Researcher: The target is the TRAM domain of ribosomal protein uS12 methylthiotransferase RimO from Lachnoclostridium phytofermentans: ESMVGRKLKVMIEGKLVEDGIFIGRTYMDAPNIDGYIFVHTKDELMSGEFVEVTVTEAKEYDLIGTAE

The starting antibody Fv, numbered sequentially along its heavy (HC) and light (LC) chains, is: VH: EVQLLESGGGLVQPGGSLRLSCAASGFSSLPIESSWVRQAPGKGLEWVSSIRLVGGNTYYADSVKGRFTISRDNSKNTLYLQMNSLRAEDTAVYYCAREYLSKSPSGGTEQVWGQGTTVTVSS VL: QAVLTQPASLSASPGASASLTCTLRSGISVGSKYIYWYQQKPGSPPQYLLRYQSDSDKQQGSGVPSRFSGSKDASANAGILLISGLQSEDEADYYCMIEQNYGWVFGGGTKLTVL

In silico complex, binder last:
């Protein structure tokens, strides 16, 4: 039921904040309607890159996670 | 550290218009959701409108649909509420509430509220 | 029917605990909802306290003391805000909120008096 703690395969679609927040797309049945997840990372990620994201917070309509 | 400051309130006659602004300082990220919430004198909190970051979708309470328009300027980190065809029942303190992603990966999101701006609609 | 129902008032003594309820109307299960809580002192804006879905899926607002906590009572279809170790500054109005159809729905608020 809760998504928190799950690991998801995420394709990065773009950068939200210069200092380490990206928007990515999930490829599974997630509770959020749009299939998007906000991703914290120290790494510089490229659009189209796949990363593993651990969900750290969920809301009714949003997912947030971290990538190593 | 993020601070929100609403402005644009005032006294206006029924049928008039006002534009509210909510400026953010102290945060570099864009909010994932921005909302207006109002409180009539002596009453509880009432959601008015929200705009979401992904897709830019806007949502309105039934009481304001067709009269109010929420918008944002991401380059200025500013939220707006255009209020047209104002009615006496729109009299309230209008609060800006925005949900930001924390800089810390472990912090998740945080909801920040402004101080409010007062709108009085009276003959 | 109101979507969220809160008692209008509640009194408790300093040092005691207060349990504030937020009951969802029939047709909306508390188990499926993130319950948000806010504190508002007279003359001040509301302040976000916390949100709660489960013990593994919750978030405390920045600077909010740990004596504020959320829970749910599934049999009553209610969210609960627990305030332990009550202090005089906890005297305030408390609102619950849920997200529904991409909008926000607030309860009517509870006035907590610390006597």
């Amino acid at each position: 039921e809760s998504m928190v703690g799950r690991k998801l395969k995420v394709m990065i679609e773009g950068k939200l904040v210069e200092d380490g927040i990206f928007i990515g797309r999930t490829y599974m049945d997630a509770p959020n309607i749009d299939g998007y997840i906000f991703v914290h990372t120290k790494d510089e990620l490229m659009s189209g890159e796949f990363v593993e994201v651990t969900v750290t917070e969920a809301k009714e309509y949003d997912l947030i996670g971290t990538a190593e | 550290e993020v601070q929100l400051l609403e402005s644009g309130g005032g006294l206006v006659q029924p049928g008039g218009s006002l534009r509210l602004s909510c400026a953010a300082s102290g945060f570099s990220s864009l909010p994932i959701e921005s909302s207006w919430v109002r409180q009539a004198p002596g009453k509880g909190l009432e959601w008015v409108s929200s705009i979401r970051l992904v897709g830019g979708n806007t949502y309105y309470a039934d009481s304001v649909k067709g009269r109010f328009t929420i918008s944002r300027d991401n380059s200025k980190n500013t939220l707006y509420l255009q209020m047209n065809s104002l009615r006496a029942e729109d009299t309230a303190v209008y609060y800006c509430a925005r949900e930001y992603l924390s800089k810390s990966p472990s912090g998740g999101t945080e909801q920040v509220w402004g101080q409010g701006t007062t709108v009085t609609v009276s003959s | 029917q109101a979507v969220l129902t809160q008692p209008a008032s509640l009194s408790a003594s300093p040092g005691a605990s207060a349990s504030l309820t937020c009951t969802l109307r029939s047709g909306i299960s508390v188990g499926s909802k993130y319950i948000y809580w806010y504190q508002q002192k007279p003359g001040s804006p509301p302040q976000y306290l916390l949100r709660y879905q489960s013990d593994s899926d919750k978030q405390q607002g920045s600077g909010v003391p740990s004596r504020f906590s959320g829970s749910k009572d599934a049999s009553a279809n209610a969210g609960i805000l627990l305030i332990s170790g009550l202090q005089s500054e906890d005297e305030a109005d408390y609102y619950c909120m849920i997200e529904q159809n991409y909008g926000w729905v607030f309860g009517g608020g509870t006035k907590l008096t610390v006597l």

Modeller: All structures and binding changes here are computed predictions, not laboratory measurements.

Researcher: HC G107 has no steady contact, while LC R51 forms a salt bridge with target E57. Is HC G107N/LC R51S predicted to bind more poorly than the start?

Modeller: No, about equally, so the start remains the baseline. HC N107 grazes target H40, and LC S51 grazes target K59. LC Q59 gains a hydrogen bond to target E57, perhaps offsetting the lost bridge.

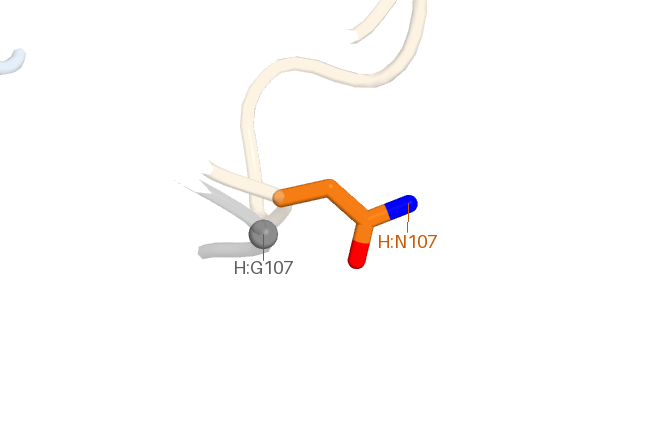
HC G107N, with no target residue near enough to draw; close-ups show old side chains in gray, new ones in orange and target residues in blue. These views use one predicted model apiece and draw its polar contacts as dashes; only those that persist from model to model count as bonds in the text.

Researcher: LC Q100 only brushes target Y61. Could LC Q100H cost some predicted grip?

Modeller: No, the modelled grip stays much as before. Histidine also just brushes that ring, so probably neither residue contributes much.

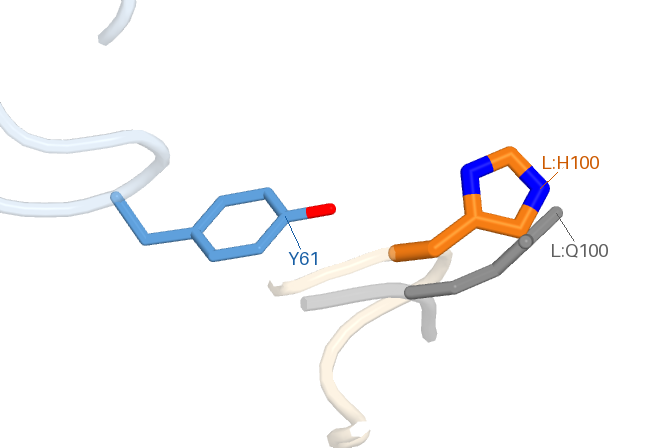
LC Q100H beside target Y61.

Researcher: HC S29 rests against target V17, and LC N101 makes a backbone hydrogen bond to target Y61. Where does HC S29R/LC N101S stand?

Modeller: Behind the baseline in predicted binding, with no reliable pose. Arginine may crowd the valine, or serine may reshape its loop, but the effects cannot be separated.

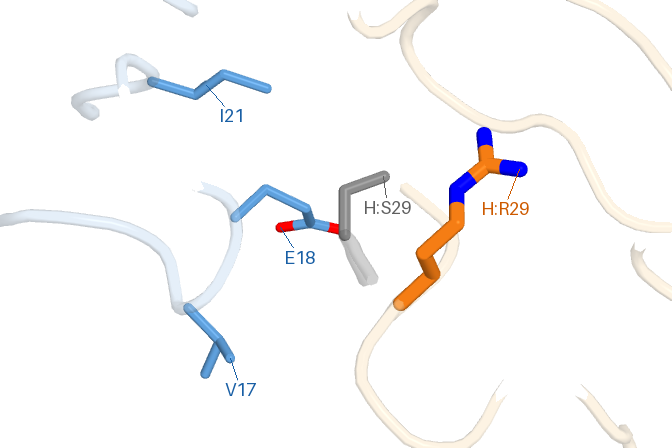
HC S29R with target V17, E18 and I21.

Researcher: HC I32 lies against target F38, while LC E99 pairs with target K59 and touches target E60. Would HC I32R/LC E99M tighten or loosen the modelled grip?

Modeller: Loosen it, the prediction says, leaving the new contacts uncertain. Putting a charge on a hydrophobic patch could hurt, as could removing an acid near the lysine.

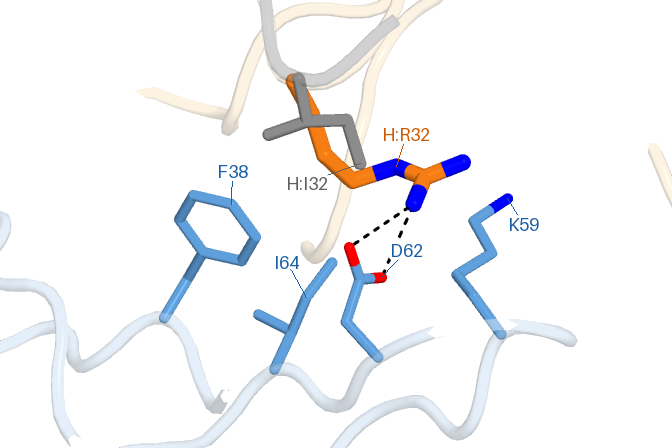
HC I32R with target F38, K59, D62 and I64.

Researcher: HC E99 forms a salt bridge with target K59 but also sits near acidic target E57. Does HC E99K make a weaker predicted binder?

Modeller: Yes, it is predicted weaker, without a dependable pose. Turning attraction to target K59 into repulsion probably outweighs any relief near the acid.

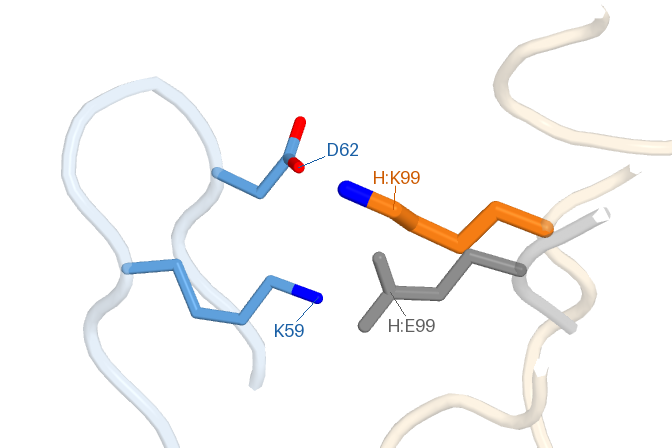
HC E99K with target K59 and D62.

Researcher: HC G107Y/LC E99K replaces the contact-free glycine and the light chain's acidic partner for target K59. Is it expected to bind more strongly?

Modeller: No, far more weakly in the prediction, and its placement is uncertain. The new lysine may repel target K59, and tyrosine may be too bulky where asparagine was tolerated.

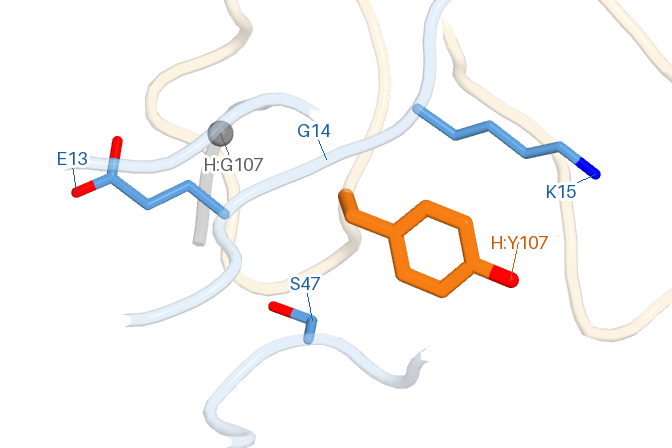
HC G107Y with target E13, G14, K15 and S47, the baseline overlaid on the mutant's pose.

Researcher: HC S28 has no steady partner, while HC R52 forms a salt bridge with target D62. Is HC S28A/HC R52G a poorer predicted binder?

Modeller: Yes, it is modelled as poorer, with no trustworthy pose. Losing the bridge is a plausible cause, although neither swap appears alone.

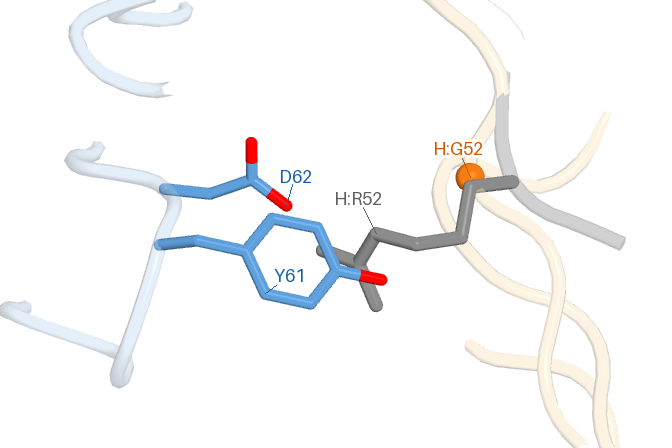
HC R52G with target Y61 and D62.

Researcher: LC E99D shortens the acid that reaches target K59 and E60. Could that cost predicted grip?

Modeller: No, the computed grip holds about steady. Aspartate gives up the salt bridge and settles against target Y61, suggesting that this particular bridge is dispensable.

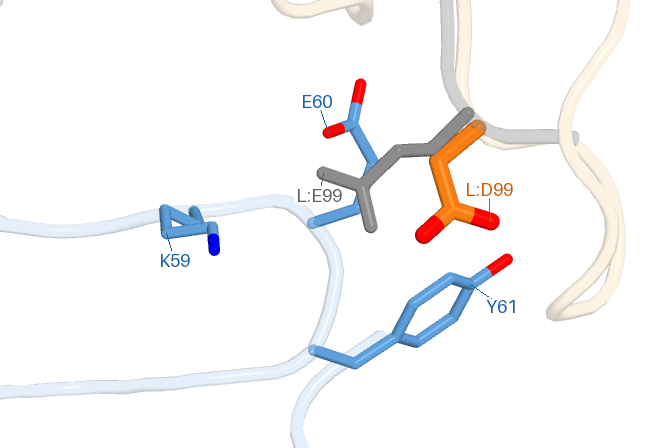
LC E99D with target K59, E60 and Y61.

Researcher: LC Y36 hydrogen-bonds to target K59, and LC R51 pairs with target E57. Where does LC Y36A/LC R51S stand?

Modeller: Far behind in predicted binding, with unresolved contacts. LC R51S was tolerated in another pairing, so I suspect the cavity left by the tyrosine, or the two losses together.

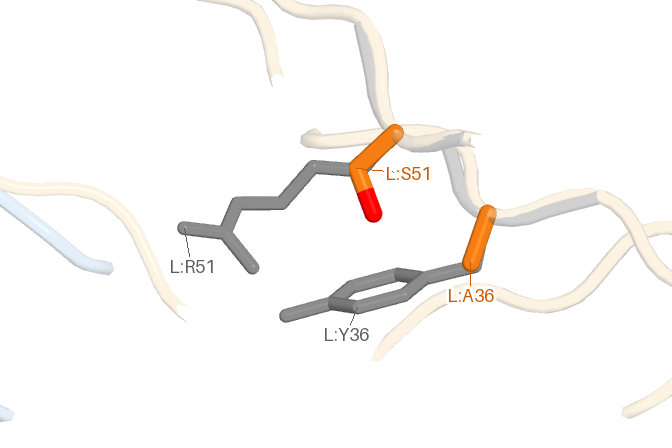
LC Y36A/LC R51S, the baseline overlaid on the mutant's pose, with no target residue near enough to draw.

Researcher: HC R52G/LC R51K changes the arginines that pair with target D62 and E57, respectively. Would the modelled grip tighten or loosen?

Modeller: It is predicted to loosen, and no clear pose emerges. Both mutants containing HC R52G fall behind, which suggests that arginine matters, though the shorter lysine may also contribute here.

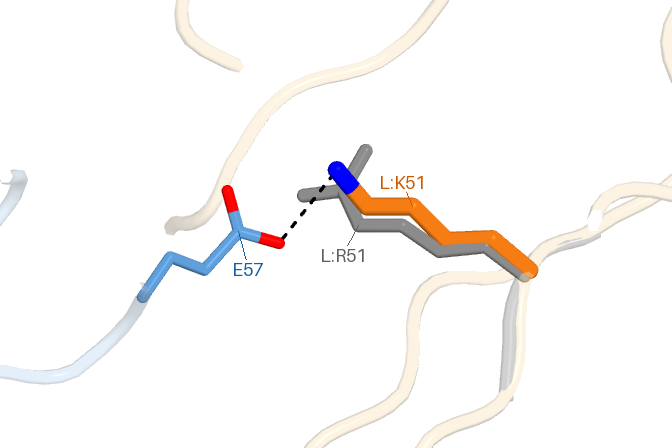
LC R51K with target E57, the baseline overlaid on the mutant's pose.

Researcher: HC L101 nestles among target I21, F38 and I64, while LC K33 forms a salt bridge with target E60. Does HC L101V/LC K33Y weaken predicted binding?

Modeller: Yes, it is predicted far weaker, with no credible placement. Valine may be too short to cover the hydrophobic patch, and tyrosine cannot supply the lysine's charge.

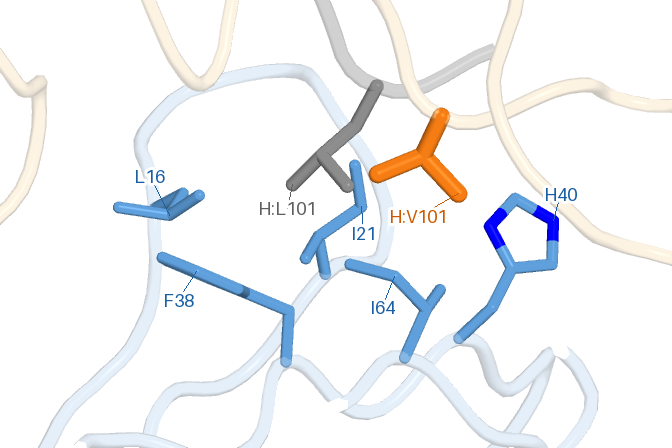
HC L101V with target L16, I21, F38, H40 and I64.

Researcher: LC Y102 leans on target I33 and Y61, and LC E99 meets target K59 and E60. Is LC E99S/LC Y102G a stronger predicted binder?

Modeller: No, far weaker by prediction, and its contacts cannot be assigned. Stripping both a ring and an acid from CDR-L3 probably removes packing surface, and glycine may slacken the loop.

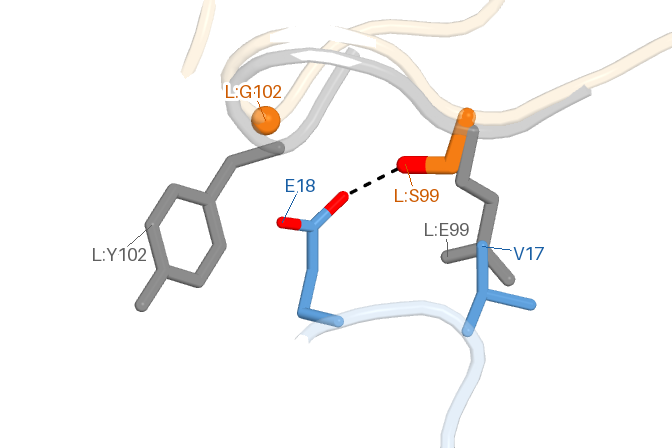
LC E99S/LC Y102G with target V17 and E18, the baseline overlaid on the mutant's pose.

Researcher: HC P105 sits against target H40. Is HC P105R expected to bind more poorly?

Modeller: No, it is modelled as equivalent, so the baseline is still the start. Arginine only skims the histidine, while HC L30 gains contact with target V17, possibly compensating.

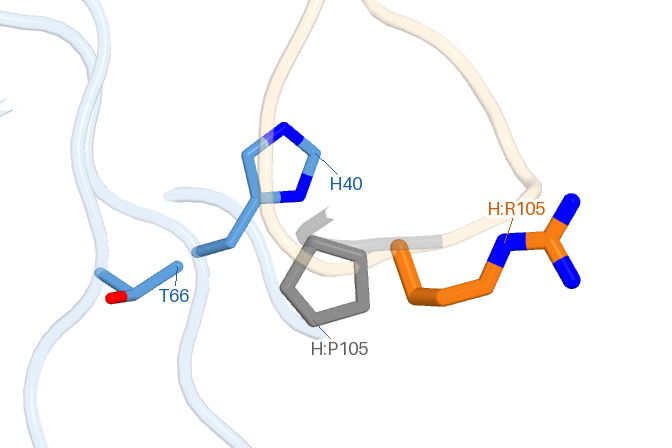
HC P105R with target H40 and T66.

Researcher: HC T109 hydrogen-bonds to target E57 through backbone and side chain, and touches target I64. LC Q53 hardly reaches target E1. Could HC T109Q/LC Q53Y cost predicted grip?

Modeller: No, the modelled grip tightens, and both swaps enter the baseline. HC Q109 keeps the backbone bond, loses the side-chain bond and lies against target K59 and I64. LC Y53 covers target E1 and S2. Target K59 now pairs with HC E33, losing its bonds to LC Y36 and LC E99. Broader packing may explain the gain, but this mutant isolates neither swap.

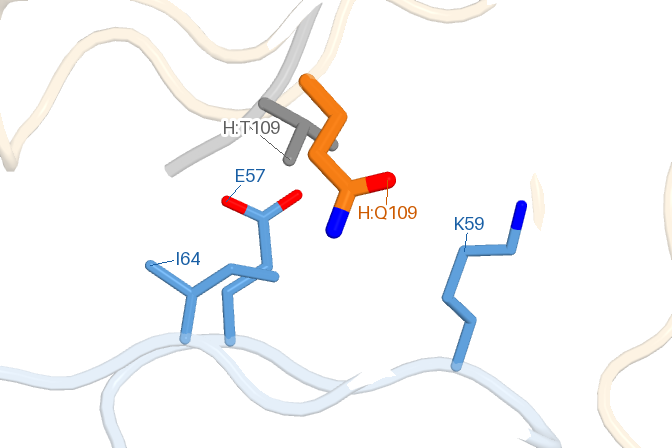
HC T109Q with target E57, K59 and I64.

Researcher: With LC Y53 on target E1 and S2, and LC E99 now against target E60 and Y61, where does LC Y53F/LC E99T stand?

Modeller: Behind the new baseline in predicted binding. Phenylalanine keeps the ring's contacts, while threonine trades packing for a hydrogen bond to target E60, and the HC E33 bridge disappears. Lost packing may matter, though the missing tyrosine hydroxyl could too.

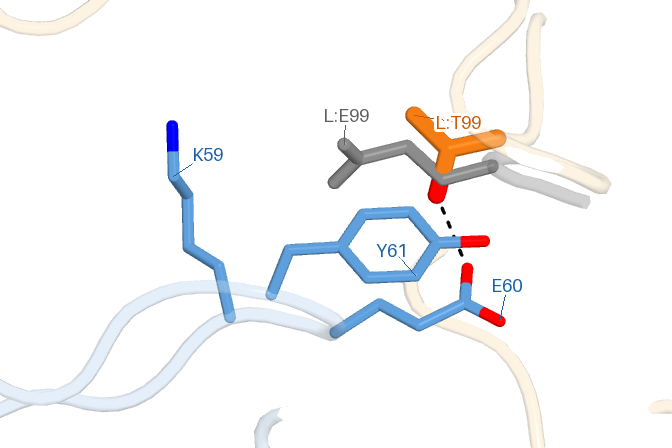
LC E99T with target K59, E60 and Y61.

Researcher: LC D57 hydrogen-bonds to target S2 and touches target V4, while LC E99 still meets target E60 and Y61. Does LC D57N/LC E99D make a weaker predicted binder?

Modeller: Yes, it is computed to be weaker. LC N57 merely grazes target E1 and A58. LC D99 hydrogen-bonds to target Y61 but sits near the like charge of target E60, which loses its bridge to LC K33. LC E99D was tolerated on the earlier baseline, so the asparagine or the changed surroundings may be responsible.

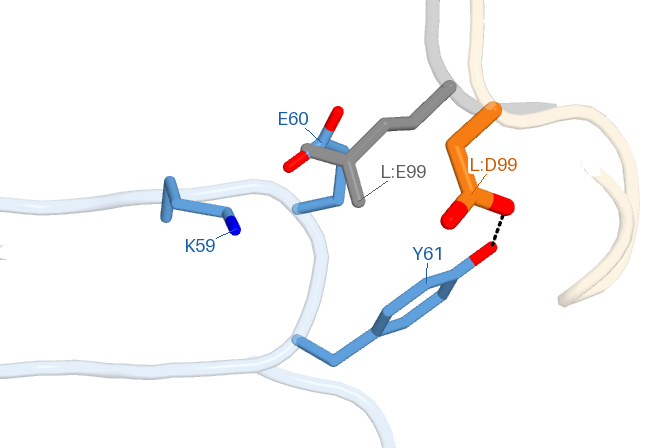
LC E99D with target K59, E60 and Y61.

Researcher: HC S29 has no steady contact in this baseline, and HC S104 only brushes target H40. Is HC S29G/HC S104D predicted to bind more strongly?

Modeller: Yes, it is predicted stronger, and both swaps carry forward. Their own contacts are unchanged and do not explain it. HC L30 now meets target L16 and F38, while HC L53 leaves target L16, so glycine may let CDR-H1 settle differently. Neither swap can take sole credit.

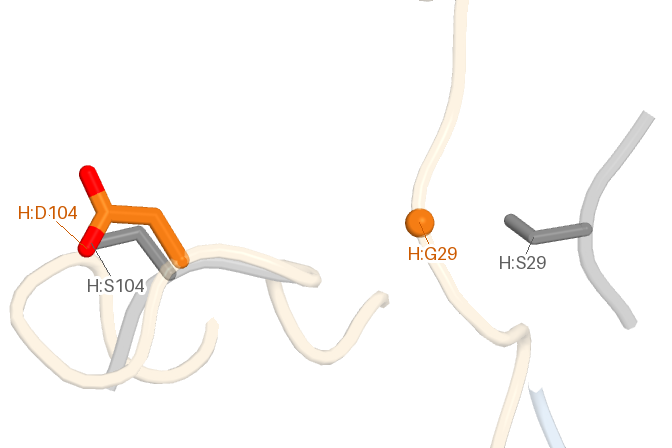
HC S29G/HC S104D, with no target residue near enough to draw.

Researcher: HC Q109 now touches target E57 and I64, keeping its backbone bond to the former. Is HC Q109T, restoring threonine, a poorer predicted binder?

Modeller: No, it is modelled as better and becomes the baseline. Threonine regains the side-chain hydrogen bond to target E57, probably because its hydroxyl sits at a suitable distance. HC S102 adds a backbone bond to target H40. This hints that the earlier paired gain came from LC Q53Y, although the background differs.

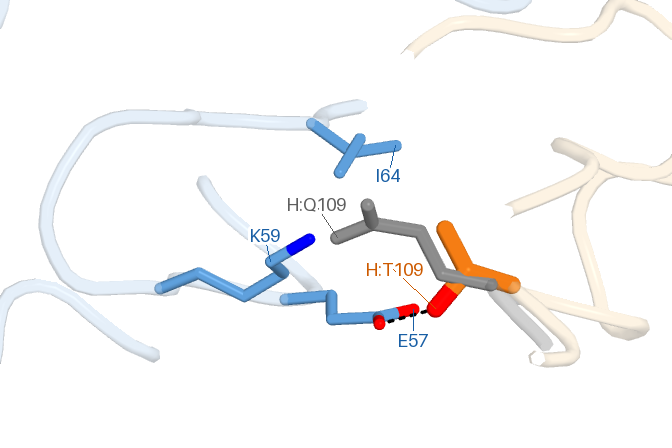
HC Q109T with target E57, K59 and I64.

Researcher: Which design ranks highest overall?

Modeller: The one carrying HC S29G/HC S104D/LC Q53Y, predicted to bind far better than the start, with moderate confidence in its interface: VH: EVQLLESGGGLVQPGGSLRLSCAASGFSGLPIESSWVRQAPGKGLEWVSSIRLVGGNTYYADSVKGRFTISRDNSKNTLYLQMNSLRAEDTAVYYCAREYLSKDPSGGTEQVWGQGTTVTVSS VL: QAVLTQPASLSASPGASASLTCTLRSGISVGSKYIYWYQQKPGSPPQYLLRYYSDSDKQQGSGVPSRFSGSKDASANAGILLISGLQSEDEADYYCMIEQNYGWVFGGGTKLTVL

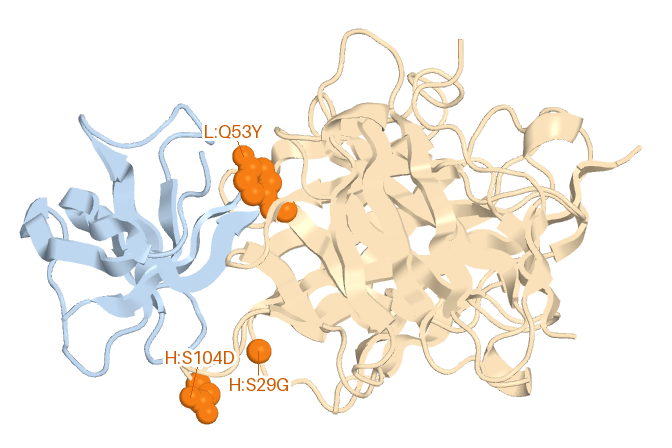
The final complex, with the target pale blue, the binder pale orange and side chains that differ from the start as orange spheres.

Researcher: What does this target want from a binder?

Modeller: The predictions favor hydrophobic side chains at HC L30, I32, V54 and L101, covering the patch around target F38. They favor complementary charges along the target's charged stretch: HC E99 for target K59, HC R52 for target D62 and LC K33 for target E60. Target E57 suits the small hydroxyl-bearing HC T109, while its bridge to LC R51 appears replaceable.

The favored design also places aromatic rings at LC Y53, against the target's first residues, LC Y34, over target A58 to E60, and LC Y102, against target Y61. It keeps LC Y36, acids at LC D57 and E99, and the HC G29/HC D104 pair.

The predictions argue against lysine at position 99 of either chain, charge at HC I32, and shrinking HC R52, HC L101, LC Y36 or LC Y102. Of those warnings, only HC E99K rests on a single swap; the rest are inferred from pairs.